# Fitting a minibinder to a bacterial helix-turn-helix protein

The target, a helix-turn-helix domain-containing protein: MDYMTLKEAAEKWGVTPRRVNYYCAGGRIPGAVKMAGVWLLPKTAEKPLDGRTKHGKEQKNAKDTLCRR

The starting 93-residue minibinder: SAIIRMFELFYQMYQYMLSSGAGRRELRRFRRMVRRRTRRHGVSSSIAEEFLDNLARNRRRILRSNGGPFSPEEEARIRRLLDEALAEADADQ

The target's site is largely nonpolar: Val33, Met35, Val38 and Leu40 on strands, Met1, Tyr3, Met4, Thr5, Ala36 and Gly37 in loops, and Glu8 on a helix. The binder meets it mainly with helices 1 and 3.

Every structure and outcome here is computed, with nothing measured in a lab. Each step mutates the template, meaning the best binder so far.

## 1. Ile4→Phe

Ile4, on helix 1, rests against target Val33 and Met35. Does Ile4→Phe weaken or strengthen predicted binding?

It strengthens it, and the variant becomes the template. Phe4 keeps both contacts and adds target Tyr3, though binder Ile3, Glu50 and Phe51 lose some packing. The larger ring probably covers this patch better.

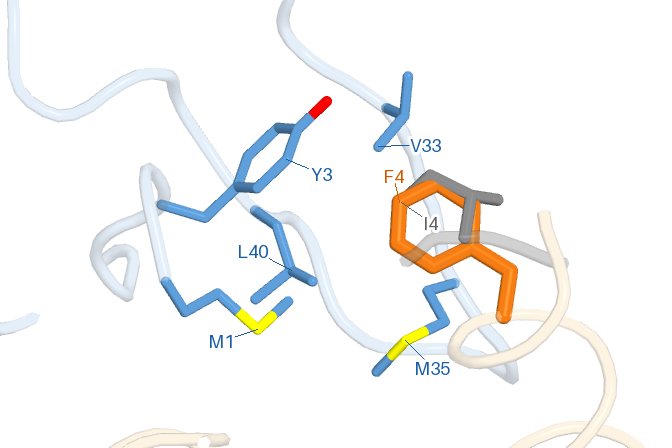
Ile4→Phe, old side chain gray and new orange, with target Tyr3, Val33, Met35 and Leu40 in blue. Each close-up shows one of several predicted models, with close polar atoms joined by dashes; only those that persist from model to model count as bonds in the text.

## 2. Arg37→Asn

Arg37, on helix 2, makes no lasting target contact. Is Arg37→Asn an upgrade or a downgrade?

A predicted upgrade, and it is carried forward. Asn37 also stays off the target. Binder Glu50 regains target Val38, but the contacts offer no direct explanation.

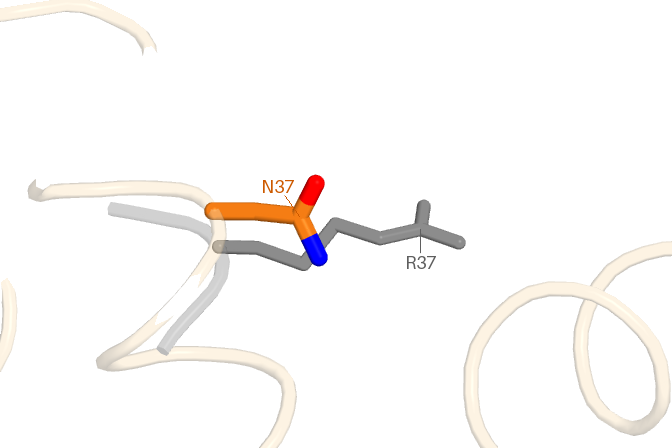
Arg37→Asn, with no target residue close enough to draw.

## 3. Phe7→Ile, Gln15→Met, Gly67→Arg

On helix 1, Phe7 leans on target Met35, while Gln15 and loop residue Gly67 lack target partners. Do these mutations make a better or a worse binder?

A worse one, the prediction says. Ile7 only grazes the target, and the hydrogen bond to target Ala36 passes from binder Glu8 to Asn54. Losing the ring may matter, but that mutation is not isolated.

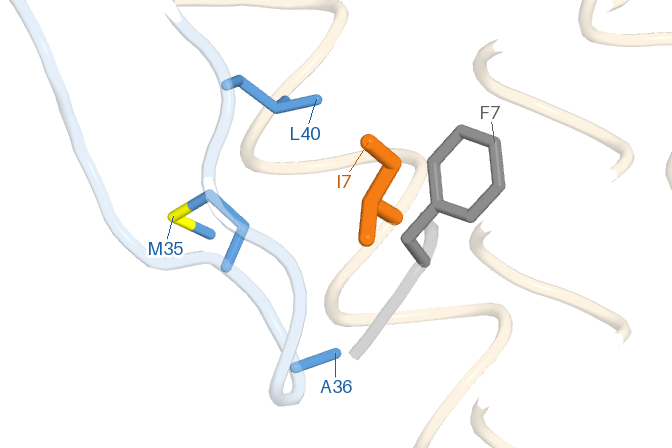
Phe7→Ile beside target Met35, Ala36 and Leu40.

## 4. Glu50→Arg, Phe51→Tyr

On helix 3, Glu50 touches target Thr5 and Val38 and forms a salt bridge with Lys7, while Phe51 contacts target Ala36. Does this pair weaken or strengthen modelled binding?

It weakens it greatly, leaving no reliable placement on the target. Arginine might repel target Lys7, but either mutation could be responsible.

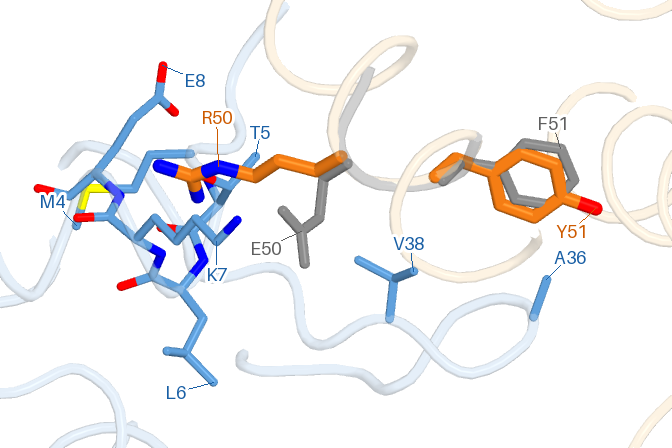
Glu50→Arg and Phe51→Tyr laid onto the template's pose, near target Thr5, Lys7, Ala36 and Val38.

## 5. Ile3→Leu, Phe51→Tyr, Asn66→Ala

Ile3 on helix 1 and Asn66 in a loop have no steady target partner, whereas Phe51 meets target Ala36. Is this variant an upgrade or a downgrade?

A large predicted downgrade, with no convincing complex. Tyr51, shared with step 4, becomes a suspect.

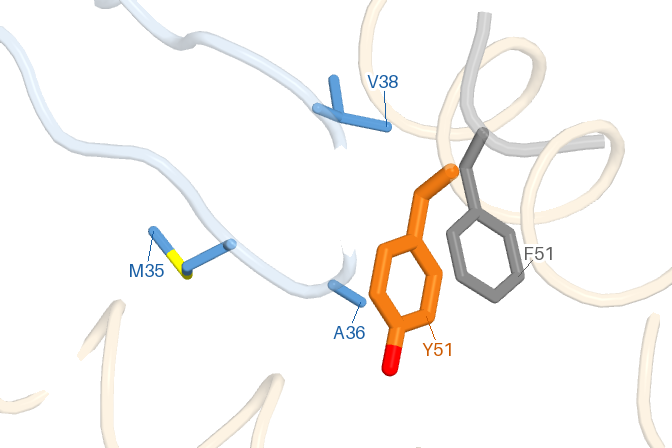
Phe51→Tyr beside target Met35, Ala36 and Val38.

## 6. Phe51→Tyr

Here the ring touching target Ala36 simply gains a hydroxyl. Can you judge whether that makes a better or a worse binder?

A far worse one is predicted, again without a settled pose. These surroundings may not accommodate the hydroxyl, which needs both room and a hydrogen-bond partner.

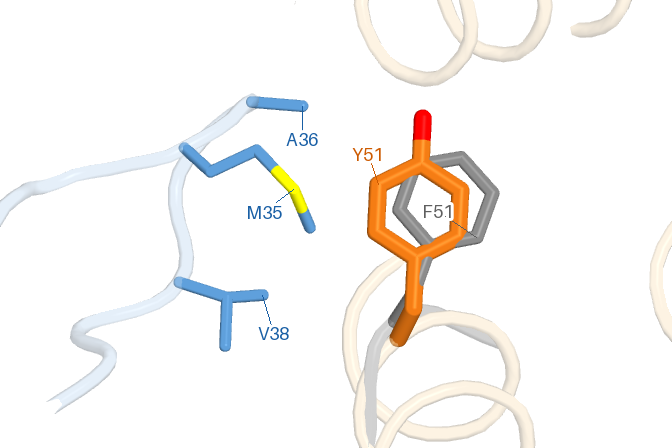
Phe51→Tyr laid onto the template's pose, near target Met35, Ala36 and Val38.

## 7. Phe7→Leu, Glu50→Ile, Phe51→Ser

The old residues' target partners include Met35, Lys7 and Ala36, respectively. Do the replacements weaken or strengthen expected binding?

They weaken it sharply, and the binder's position becomes uncertain. Two rings and a salt bridge go together, so the blame cannot be divided.

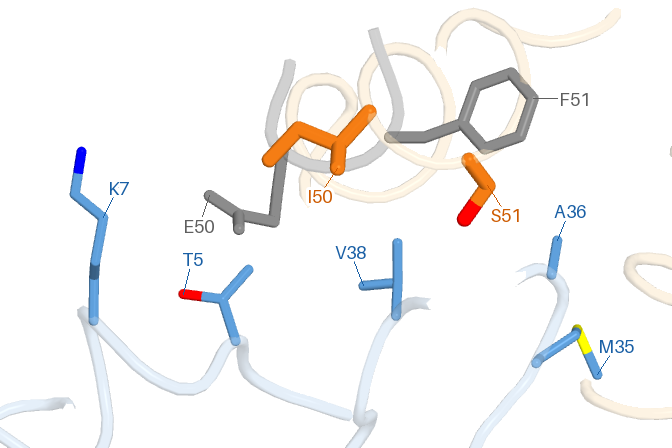
Glu50→Ile and Phe51→Ser near target Thr5, Lys7, Met35, Ala36 and Val38.

## 8. His41→Ala

His41, on helix 2, has no consistent target contact. Is His41→Ala an upgrade or a downgrade?

A steep computed downgrade. Ala41 makes no contact either, yet binder Phe4 loses target Leu40. The histidine may support the interface indirectly, through the binder's fold.

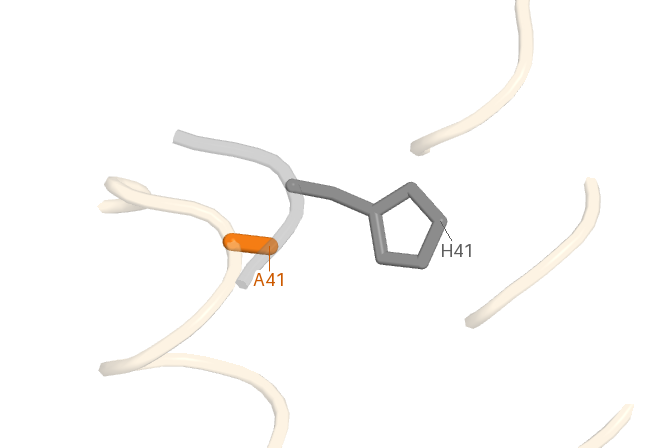
His41→Ala, with no target residue near enough to show.

## 9. Ile3→Leu, Phe7→Ile

Ile3 lacks a regular target partner, and Phe7 lies against target Met35. Does mutating both give a better or a worse binder?

A much worse one, as modelled. Leu3 reaches target Tyr3 and Leu40, and Ile7 keeps Met35, but binder Glu8 again yields its Ala36 hydrogen bond to Asn54. The echo of step 3 suggests that Ile7 shifts how helix 1 sits.

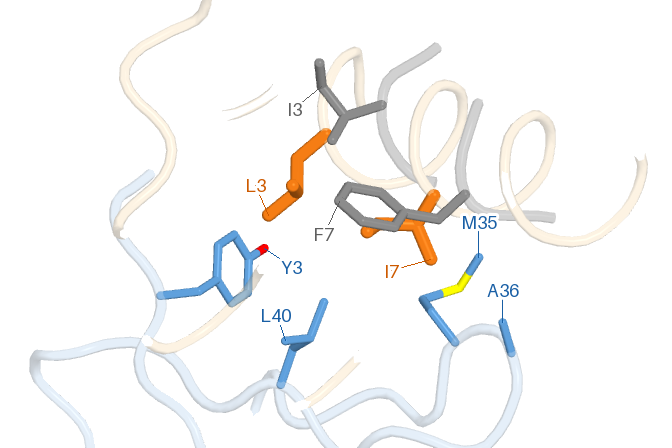
Ile3→Leu and Phe7→Ile beside target Tyr3, Met35, Ala36 and Leu40.

## 10. Val43→Ile, Phe51→His, Asp53→Glu

Loop residue Val43 brushes target Met1, Phe51 touches Ala36, and Asp53 on helix 3 forms a salt bridge with target Lys7. Do these mutations weaken or strengthen predicted binding?

They weaken it severely, and no dependable complex emerges. Polar histidine is the least conservative replacement and a plausible, unproven cause.

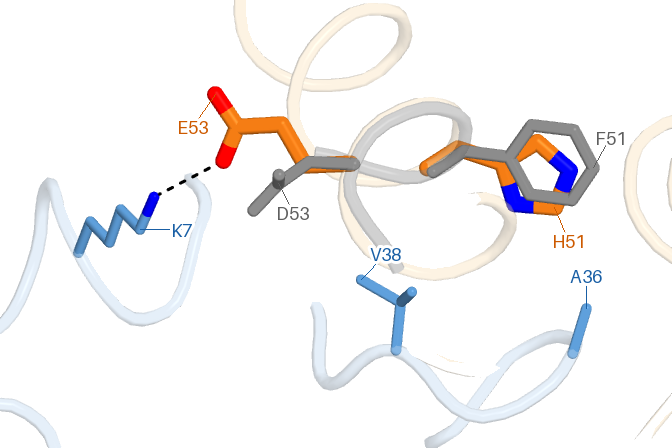
Phe51→His and Asp53→Glu near target Lys7, Ala36 and Val38.

## 11. Gly42→Ile, Glu50→Gln, Phe51→Ile

Loop residue Gly42 skims target Met1, Glu50 pairs with target Lys7, and Phe51 meets Ala36. Is the variant an upgrade or a downgrade?

A major predicted downgrade, with no trustworthy pose. Lost loop flexibility, charge or aromatic packing could each contribute.

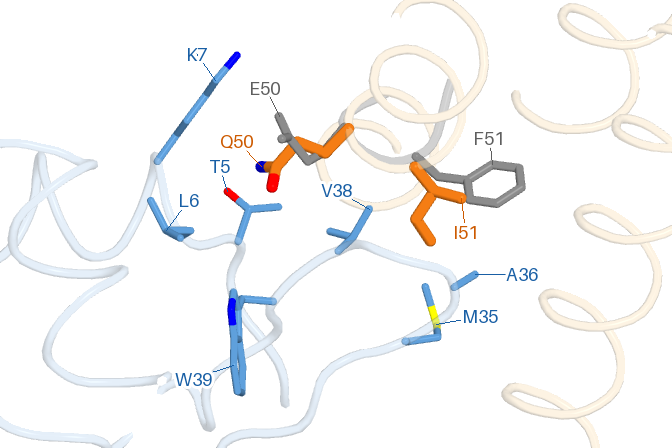
Glu50→Gln and Phe51→Ile laid onto the template's pose, near target Lys7, Met35, Ala36 and Val38.

## 12. Ile3→Leu

Ile3, still without steady target contact, now changes alone. Would you expect a better or a worse binder?

The prediction is a worse one. Leu3 makes only glancing contact with target Tyr3 and Met35, which does not explain the loss.

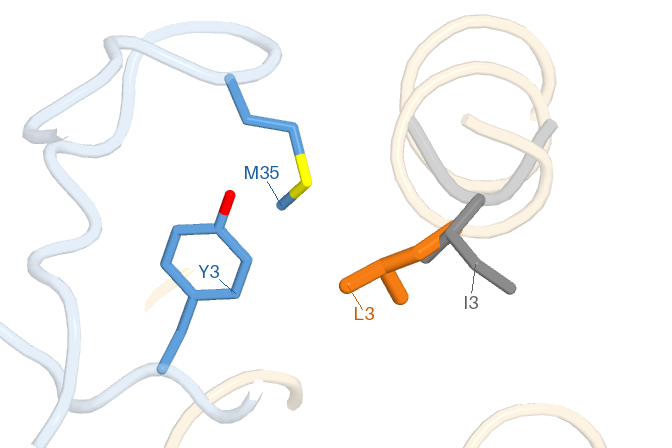
Ile3→Leu beside target Tyr3 and Met35.

## 13. Gln15→Met, Phe51→Tyr

Gln15 stays off the target, while Phe51 rests on its Ala36. Does this pair weaken or strengthen computed binding?

It weakens it greatly, leaving the placement unresolved. Tyr51 alone does the same, so Met15 apparently offers no rescue.

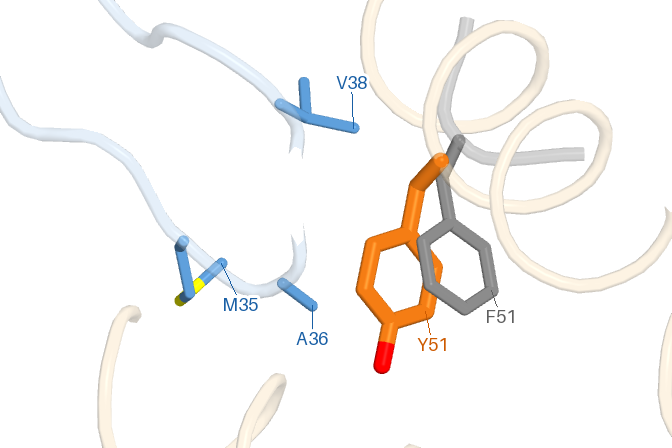
Phe51→Tyr with target Met35, Ala36 and Val38.

## 14. Glu8→Arg

The binder's Glu8, on helix 1, lies against target Ala36 and hydrogen-bonds to its backbone. Is Glu8→Arg an upgrade or a downgrade?

A large modelled downgrade, without a credible complex. Longer and oppositely charged, arginine probably cannot reproduce glutamate's fit against this loop.

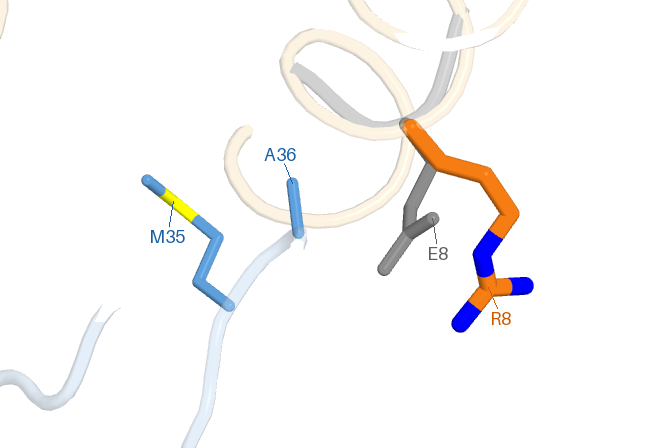
Binder Glu8→Arg laid onto the template's pose, near target Met35 and Ala36.

## 15. Val43→Trp, Glu50→Ala

Val43 scarcely reaches target Met1, while Glu50 engages target Thr5, Lys7 and Val38. Do these mutations make a better or a worse binder?

A better one is predicted, and both enter the template. Trp43 spreads over target Tyr3, Met35 and Leu40, while binder Phe4 loses Leu40. Ala50 gives up the salt bridge and only brushes Thr5 and Val38. Tryptophan's broad ring plausibly outweighs those losses, though neither mutation is tested alone.

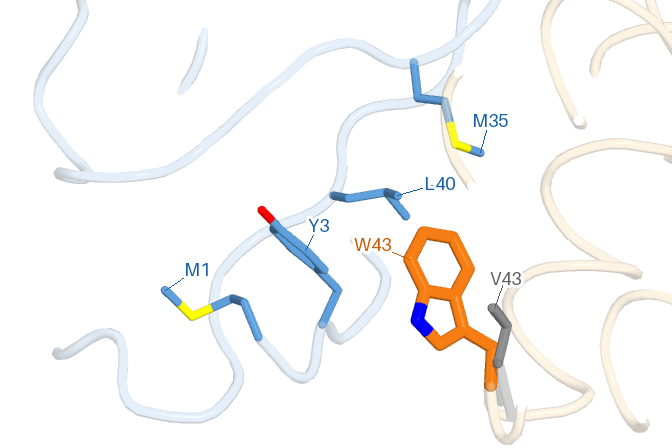
Val43→Trp beside target Met1, Tyr3, Met35 and Leu40.

## 16. Tyr11→Val, Phe51→Tyr, Leu55→Phe

Tyr11 on helix 1 and Phe51 both touch target Ala36, while Leu55 on helix 3 has no target partner. Does this trio weaken or strengthen predicted binding?

It strengthens it, and all three are kept. Tyr51 hydrogen-bonds to the backbone of target Met35 and nestles against Met35, Ala36 and Val38. Val11 retains Ala36, and Phe55 stays off the target. Binder Glu8 moves from Ala36 to Met35, which Trp43 releases, while Ile3 gains target Met1 and Phe4 regains Leu40.

The mutations at 11 and 55, or those of step 15, may let the tyrosine settle where it previously could not.

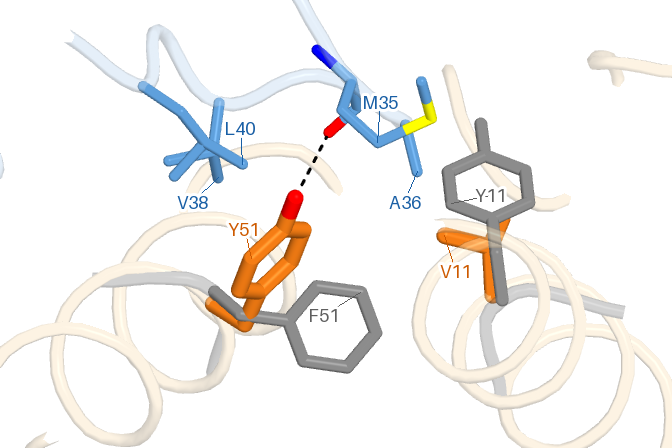
Phe51→Tyr and Tyr11→Val near target Met35, Ala36, Val38 and Leu40.

## 17. Tyr51→Phe

This removes only the hydroxyl bonded to target Met35. Is the reversal an upgrade or a downgrade?

A large predicted downgrade, so Tyr51 stays. Phe51 touches the same target residues plus Leu40 but cannot make the hydrogen bond, and binder Ile3, Glu8 and Trp43 lose contacts. In this template, the hydroxyl seems to anchor the arrangement.

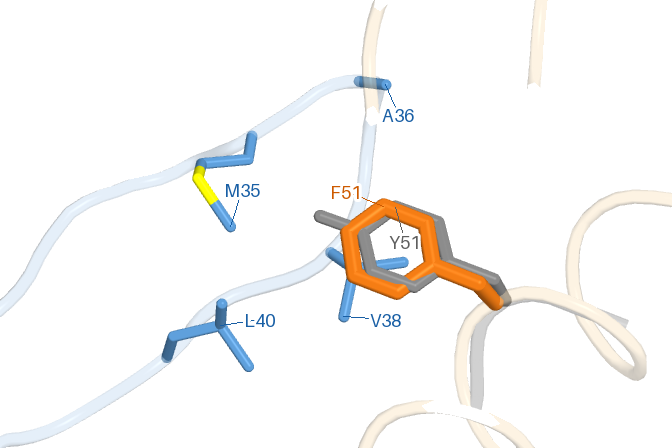
Tyr51→Phe beside target Met35, Ala36, Val38 and Leu40.

## What this target wants

The best design overall comes from step 16: SAIFRMFELFVQMYQYMLSSGAGRRELRRFRRMVRRNTRRHGWSSSIAEAYLDNFARNRRRILRSNGGPFSPEEEARIRRLLDEALAEADADQ

It carries Ile4→Phe, Tyr11→Val, Arg37→Asn, Val43→Trp, Glu50→Ala, Phe51→Tyr and Leu55→Phe. Its interface is confidently modelled, and its predicted binding is far better than the starting design's.

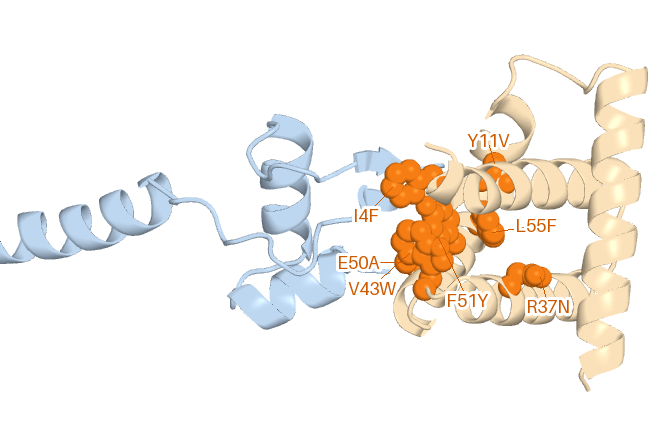
The final complex, target pale blue and binder pale orange, with side chains that differ from the start as orange spheres.

The predictions favor aromatic side chains at binder positions 4, 7 and 43, covering the target's Tyr3, Val33, Met35 and Leu40 patch, with binder Ile47 against Met4 and Leu40. Hydrogen bonds complete the fit, from binder Gly42 to target Met1, Ser46 to target Glu8, and Tyr51 to the target's Met35 backbone.

Position 51 depends on context: phenylalanine is favored in the earlier template, and tyrosine alongside Val11, Trp43, Ala50 and Phe55. The salt bridge from position 50 appears dispensable, at least with Trp43 present.

The predictions also favor binder Asn37 and His41, although neither steadily touches the target. In the settings tried, they argue against leucine at 3, arginine at 8 and alanine at 41, and less directly against non-aromatic side chains at 7 or 51.